# Tuning a nanobody against a MoaD/ThiS family protein

The target was a MoaD/ThiS family protein from a Deltaproteobacteria bacterium. Its site comprised a short helix, the loops on either side, and a stretch nearer the amino terminus. The binder was a nanobody of 122 residues. All structures and binding effects were computed predictions, and none was measured experimentally.

Target sequence: MKSSESLGWSEGVGRPPMGVTKEEMLQVEVRLYATLRKYGPPGGEPSLVTLPSGATVALALETLKIPEDVAKVILVNGRHASPSDTLHQGDRLVLFPPVEGG

Starting nanobody: QVQLVESGGGVVQAGGSLRLSCAASGSDFEKLNMAWYRQAPGNVRRLVAAIGSFRGVTNYEDSVRGRFTISRDNAENTVSLQMNSLKPEDTAIYYCNVLPTYSGKPPSYDSWGQGTQVTVSS

Predicted structure:
Amino acid sequence: MKSSESLGWSEGVGRPPMGVTKEEMLQVEVRLYATLRKYGPPGGEPSLVTLPSGATVALALETLKIPEDVAKVILVNGRHASPSDTLHQGDRLVLFPPVEGG
Amino acid sequence: QVQLVESGGGVVQAGGSLRLSCAASGSDFEKLNMAWYRQAPGNVRRLVAAIGSFRGVTNYEDSVRGRFTISRDNAENTVSLQMNSLKPEDTAIYYCNVLPTYSGKPPSYDSWGQGTQVTVSS
Repeated sequence: MKSSESLGWSEGVGRPPMGVTKEEMLQVEVRLYATLRKYGPPGGEPSLVTLPSGATVALALETLKIPEDVAKVILVNGRHASPSDTLHQGDRLVLFPPVEGG
Repeated sequence: QVQLVESGGGVVQAGGSLRLSCAASGSDFEKLNMAWYRQAPGNVRRLVAAIGSFRGVTNYEDSVRGRFTISRDNAENTVSLQMNSLKPEDTAIYYCNVLPTYSGKPPSYDSWGQGTQVTVSS
């Protein structure tokens, strides 16, 4: 049986989010490193990205406006991932540029 | 502030088709991720389909995948929802709005339009 902690959000009394239910949206923690930090918050802190259920890494990249041709390593929960991989509630998405000349 | 006006709803028999349209006012429409939502009587408003602003990546609720197609026209500041193979379960008021997919402080898009009624009779 899943605990209420696995649903993690929209538990506020009397104030629903913009038509969102827990079953239809998910949150992903995104960490951007080095030159990719320009696609994230100005302070460079990790951020929570809200996505619809069934979202792929590609939709997350779309939301962050990261171009497809920018070289990047994609990790989901510490494992290599591709743009076609599906994201789940609470996933950690990490992006950094590859070491190309070295 | 973005103003949103939905249109194109109506009454249709099961198996039929409708095309919904959403007109948005504002100079930054092309930078917003957009979505269609629906609300059946007695239920909460739920996400149906979404479309990104950058490359147009789409996402669909499972129950409509393969039947509905979301699209956008940045020149006309519109988002459309082509609905095919309609079922009575698709009966709802349909709304468009911004999809809150981003990090940091959300934009102030806390108002909804009146929506457009879709009624599918069996």

Numbering is sequential along each chain and follows no antibody scheme. In the starting model, the nanobody's second binding loop, CDR2, wrapped around target E62, while CDR3 and the framework made further contacts. Each step applied swaps to the template, the best design so far.

## CDR2 and the target helix

Step 1 changed G to Y at position 52 and N to L at position 59. Compared with the template, this binder showed a predicted loss of affinity. Binder G52 had grazed target E62, while binder N59 had rested against target P52 and L59 and hydrogen-bonded to the backbone of target S53. A leucine side chain cannot make that bond. The variant had no reliable pose and was dropped.

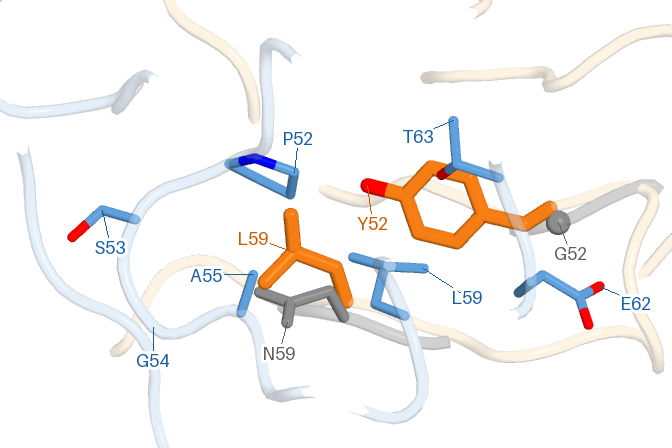
N to L at position 59 and G to Y at position 52 are overlaid on the template's pose, with old side chains gray, new ones orange, and target residues, including P52, L59 and E62, blue. Each close-up shows one of several predicted models, with close polar atoms joined by dashes; the description keeps to bonds found in a majority of the models.

In step 2, introducing G to R at position 52 and F to Y at position 54 decreased predicted affinity. Binder F54 had lain against target E62, K65, I66 and P67. The new contacts could not be established, but arginine may have crowded a loop shaped around glycine. The template stayed.

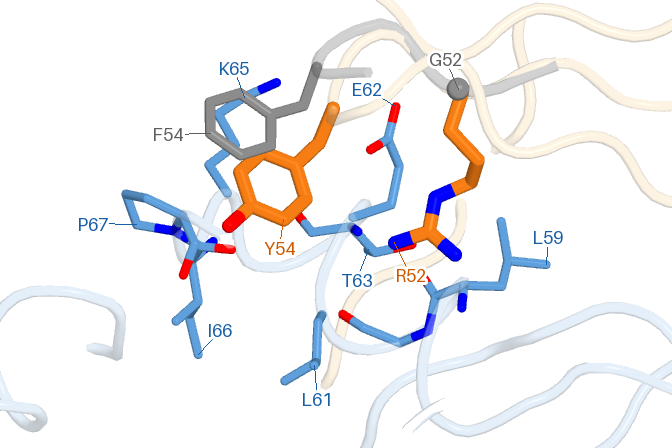
F to Y at position 54 and G to R at position 52 are overlaid on the template's pose near target E62, K65 and P67.

In step 3, the swaps R to G at position 55 and V to S at position 57 impaired modelled binding and were discarded. Binder R55 had formed a salt bridge with target E68, and binder V57 had covered target L59 and E62. No dependable pose emerged, perhaps because a charge pair and a nonpolar contact were removed together.

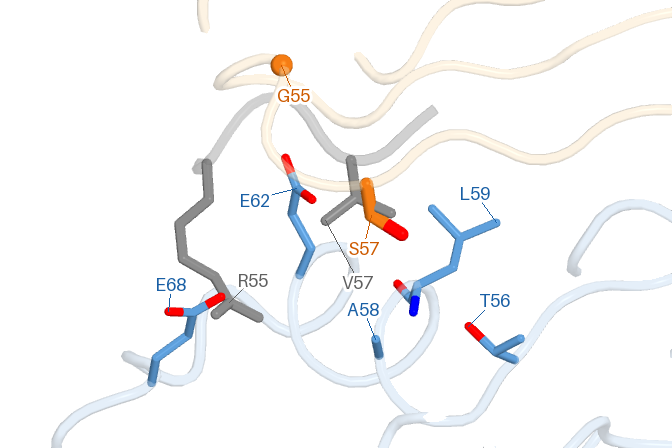
V to S at position 57 and R to G at position 55 appear with target L59, E62 and E68.

Step 4, S to W at position 53 with P to S at position 100, was expected to lower affinity. Binder S53 had hydrogen-bonded to target K65 and, through its backbone, to target E62, while binder P100 only brushed target T50. The variant's placement was uncertain, leaving the cause unresolved, and neither swap was kept.

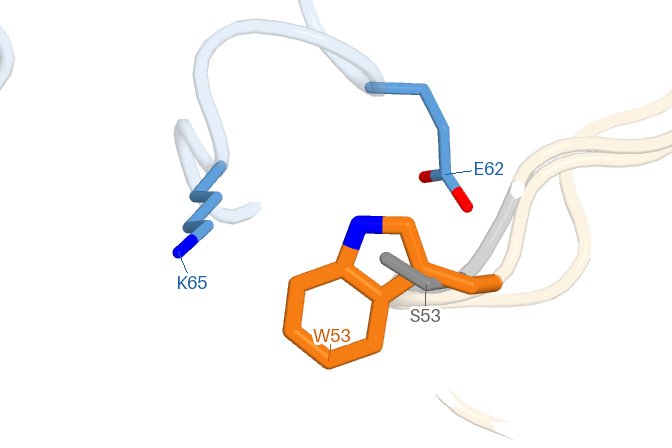
S to W at position 53 is shown beside target E62 and K65.

Step 5 changed N to A at position 59 and Y to W at position 109. Versus the template, this variant was probably the weaker binder in the prediction, and it was set aside without a clear pose. Binder Y109 had scarcely reached target M18. Alanine's inability to replace the hydrogen bond of binder N59 offered one explanation, although neither swap was isolated.

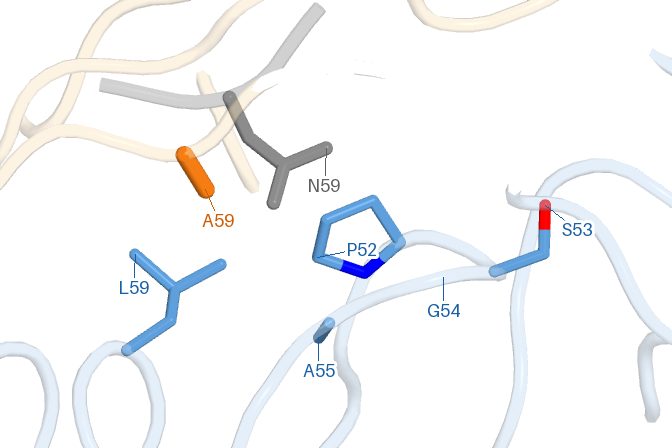
N to A at position 59 is shown with target P52, S53 and L59.

## CDR3 and the neighbouring strand

Step 6 changed S to A at position 103 and Y to S at position 109. Compared with the template, the binder showed essentially no change in predicted affinity, and the template was retained. Both old residues had been marginal: binder A103 now had no lasting contact, and binder S109 only skimmed target K2 and M18. As the pose shifted, binder R45 replaced R46 in the salt bridge to target E24.

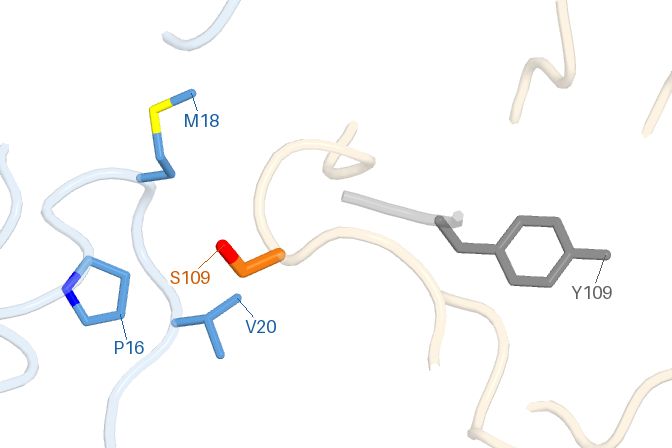
Y to S at position 109 appears near target P16, M18 and V20, with the old binder overlaid on the new pose.

In step 7, introducing G to Q at position 56 and S to I at position 103 left computed affinity about unchanged. Binder Q56 kept the backbone bond to target E62, and binder I103 nestled against target V49 and L64. The shifted pose, however, lost the salt bridge from binder R46 to target E24, so gains and losses may have cancelled. Neither swap was adopted.

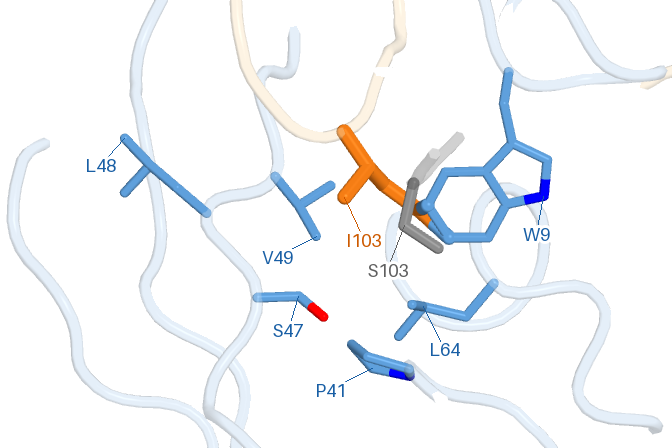
S to I at position 103 is shown with target S47, L48, V49 and L64.

## The CDR2 turn and the base of CDR3

In step 8, G to Y at position 52, swapped into the template alone, impaired predicted binding and was rejected. This swap from step 1 was therefore enough for a loss by itself. No trustworthy pose resulted, but the glycine's place beside target E62 suggested too little room for a ring.

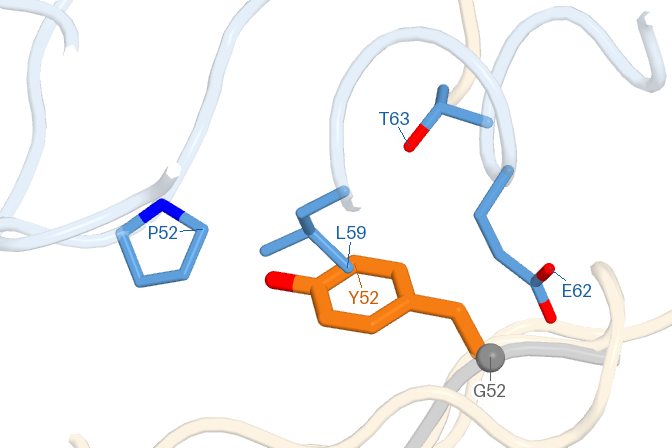
G to Y at position 52 is overlaid on the template's pose near target L59, E62 and T63.

Step 9, G to R at position 52 with R to K at position 55, was expected to lower affinity, and the template stood. Lysine preserved the positive charge that had paired with target E68, yet the variant could not be placed reliably. Crowding at binder position 52 would fit every variant tried there.

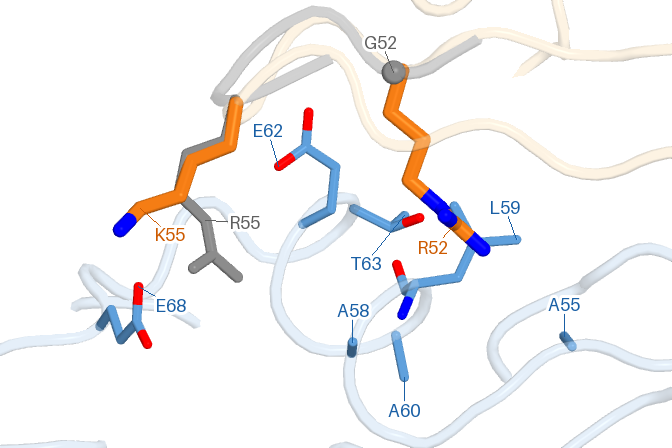
G to R at position 52 and R to K at position 55 are overlaid on the template's pose near target L59, E62 and E68.

Step 10 changed D to N at position 110. Versus the template, this variant was predicted to be the stronger binder, and it became the new template. Neither residue held a steady contact with the target, so the effect of removing the negative charge was presumably indirect. In the shifted pose, binder R45 took over from R46 at target E24, the binder V57 backbone bonded to target E62, and binder N59 bonded to target T56. Each of these had appeared in step 6 or 7 without benefit, so the contacts did not fully explain the gain.

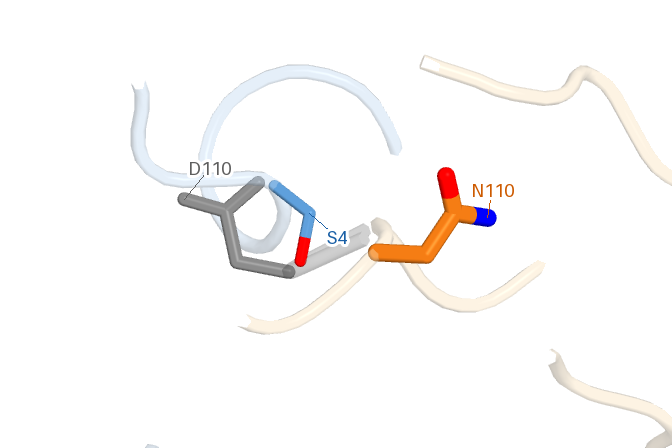
D to N at position 110 appears with target S4, with the old binder overlaid on the new pose.

Step 11 changed S to H at position 53 and F to Y at position 54. Compared with the template, the binder showed a large gain in predicted affinity, and both swaps were carried forward. Both positions kept their backbone bonds to target E62. Binder Y54 leaned on target K65 but left P67, which binder R55 now met, and binder N59 settled against target T56. The new rings may have seated the loop better, although neither could be credited separately.

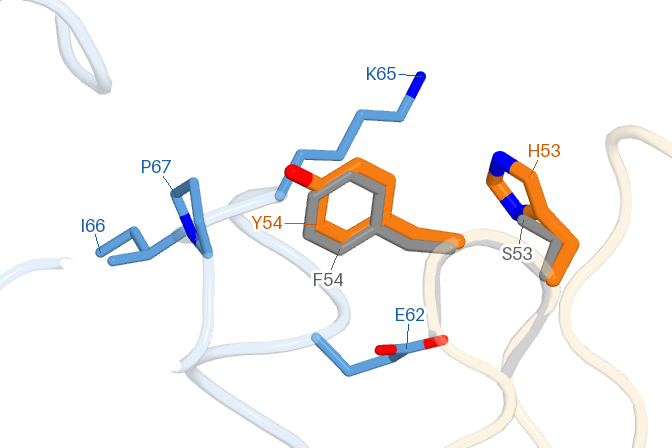
F to Y at position 54 and S to H at position 53 are shown with target E62, K65, I66 and P67.

## The nonpolar face of CDR3

In step 12, the swaps P to T at position 100 and Y to E at position 109 severely impaired modelled binding and were dropped. In this template, binder P100 lay against target M25 and T50, and binder Y109 also met M25. Polar and charged replacements would plausibly suit that methionine poorly, though no reliable pose was available to show it.

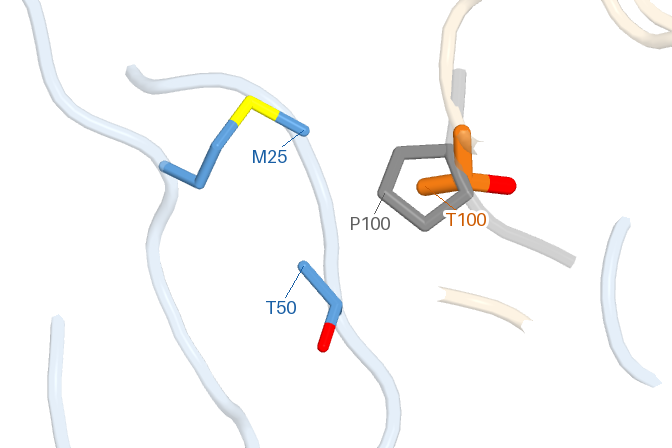
P to T at position 100 is shown beside target M25 and T50.

Step 13, L to I at position 99 with Y to R at position 109, was expected to lower affinity sharply. Binder I99 retained the leucine's contacts with target P52 and L59, whereas binder R109 lost touch with target M25. This pointed tentatively to the missing tyrosine. A new salt bridge from binder R55 to target E62 did not compensate, and the template remained.

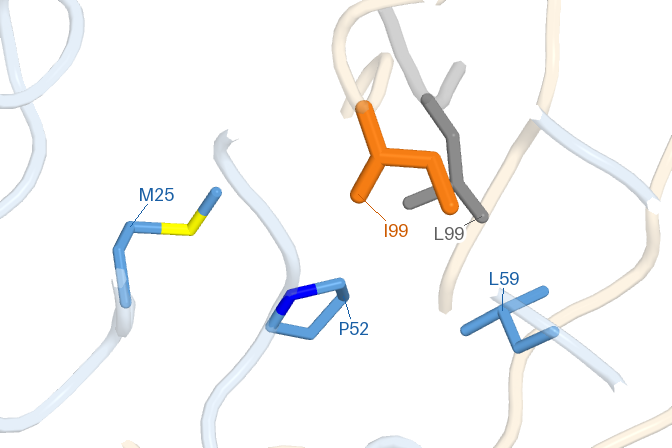
L to I at position 99 appears with target M25, P52 and L59.

In step 14, L to G at position 99 and Y to R at position 102 gave a variant predicted to be much the weaker binder, which was discarded. Glycine gave up the contacts with target P52 and L59. Binder Y102 had hydrogen-bonded to target S47 and fitted against V49, T63 and L64, a largely nonpolar patch that arginine merely grazed. A new backbone bond between binder T101 and target T50 apparently could not offset these losses.

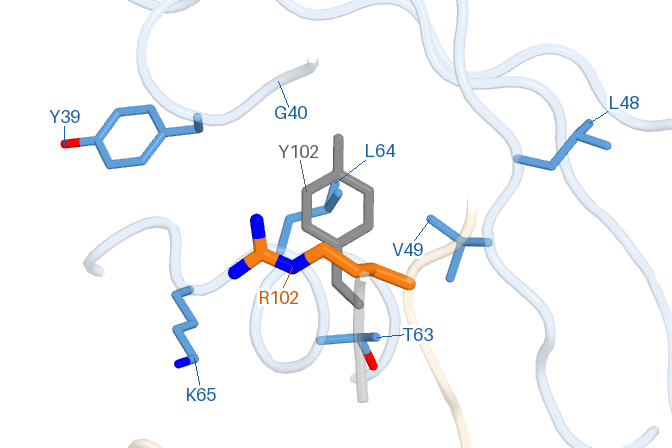
Y to R at position 102 is shown among target Y39, V49, T63 and L64.

## The two loops around target L59

Step 15 changed A to V at position 50 and P to F at position 100. Compared with the template, the binder showed a large predicted loss of affinity and was not kept. Binder A50 had sat against target L59, and binder P100 against target M25 and T50. Larger side chains may have overfilled these spaces, but the pose was too uncertain to tell.

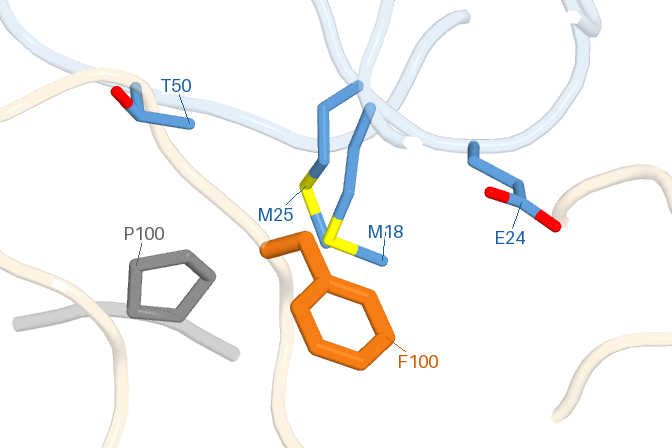
P to F at position 100 is overlaid on the template's pose near target M25 and T50.

In step 16, introducing V to I at position 57 and Y to W at position 109 greatly decreased computed affinity, so the template stayed. Binder V57 had fitted against target A58 and E62, and binder Y109 against target M25. Both swaps added bulk with little change in chemistry, and the lack of a convincing pose suggested a tight fit at one or both sites.

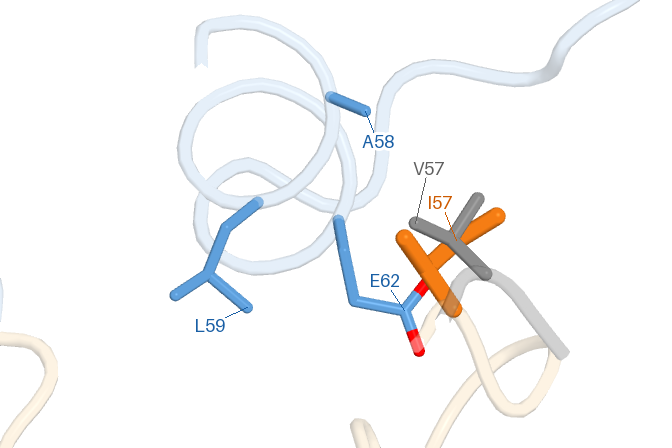
V to I at position 57 appears beside target A58, L59 and E62.

In step 17, the swaps G to N at position 56 and Y to G at position 102 impaired predicted binding and were rejected. Binder N56 lost the backbone bond to target E62, although glutamine had kept it in step 7. The tyrosine's contacts also vanished, but in a shifted pose binder G102 and G104 formed backbone bonds with target T50 and L48, respectively. This strand-like pairing may have softened the loss.

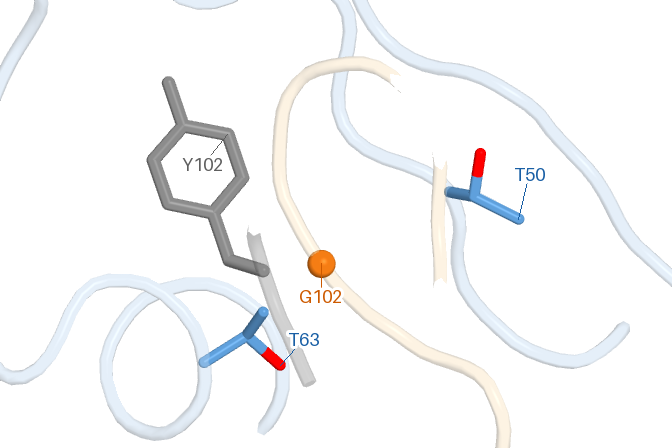
Y to G at position 102 appears with target T50 and T63, with the old binder overlaid on the new pose.

Step 18, N to T at position 59 with G to N at position 104, was expected to lower affinity greatly. Binder G104 had made no lasting contact, whereas binder N59 had hydrogen-bonded to target G54 and T56 and rested on A55 and L59. The shorter, branched threonine probably could not reproduce this network, though losing a flexible glycine may also have mattered. The variant had no dependable pose and was dropped.

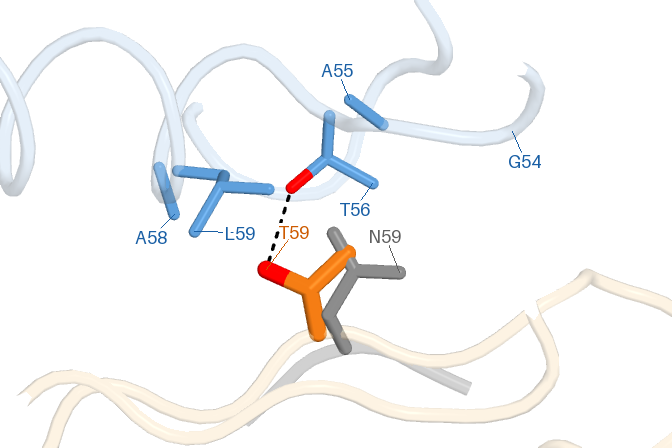
N to T at position 59 is shown with target G54, A55, T56 and L59.

## The whole interface

The best design came from step 11 and carried S to H at position 53, F to Y at position 54 and D to N at position 110. It was predicted to bind far better than the start, with moderate confidence in the modelled interface.

Final nanobody: QVQLVESGGGVVQAGGSLRLSCAASGSDFEKLNMAWYRQAPGNVRRLVAAIGHYRGVTNYEDSVRGRFTISRDNAENTVSLQMNSLKPEDTAIYYCNVLPTYSGKPPSYNSWGQGTQVTVSS

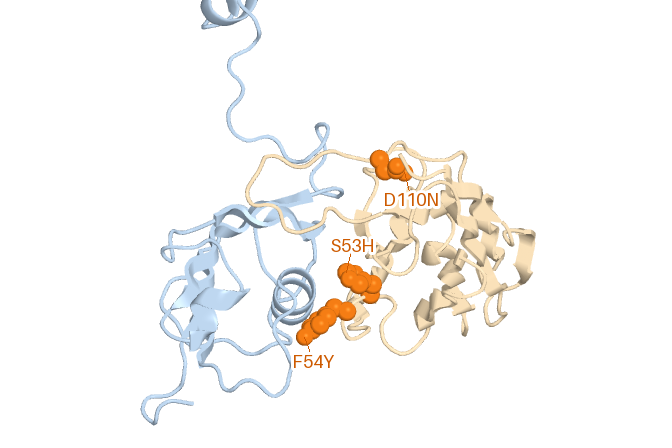
The final complex shows the target in pale blue and the binder in pale orange, with side chains that differ from the start as orange spheres.

The predictions favored a binder whose backbone at positions 53 to 56 cradled target E62, with histidine and tyrosine together at 53 and 54, and arginine at 55 against target P67 and E68. They favored asparagine at binder position 59 for hydrogen bonds to the loop before the target helix, and neutral asparagine over aspartate at 110.

On the nonpolar side, the preferred binder kept compact A50 and V57 against the helix, L99 over target P52 and L59, P100 and Y109 against target M25, and Y102 between strand and helix. Most evidence came from paired swaps, so these assignments remained inferences. The predictions argued against bulk at binder position 52 and, less directly, against replacing N59, enlarging the closely fitted residues, or putting charges in place of the tyrosines at 102 and 109.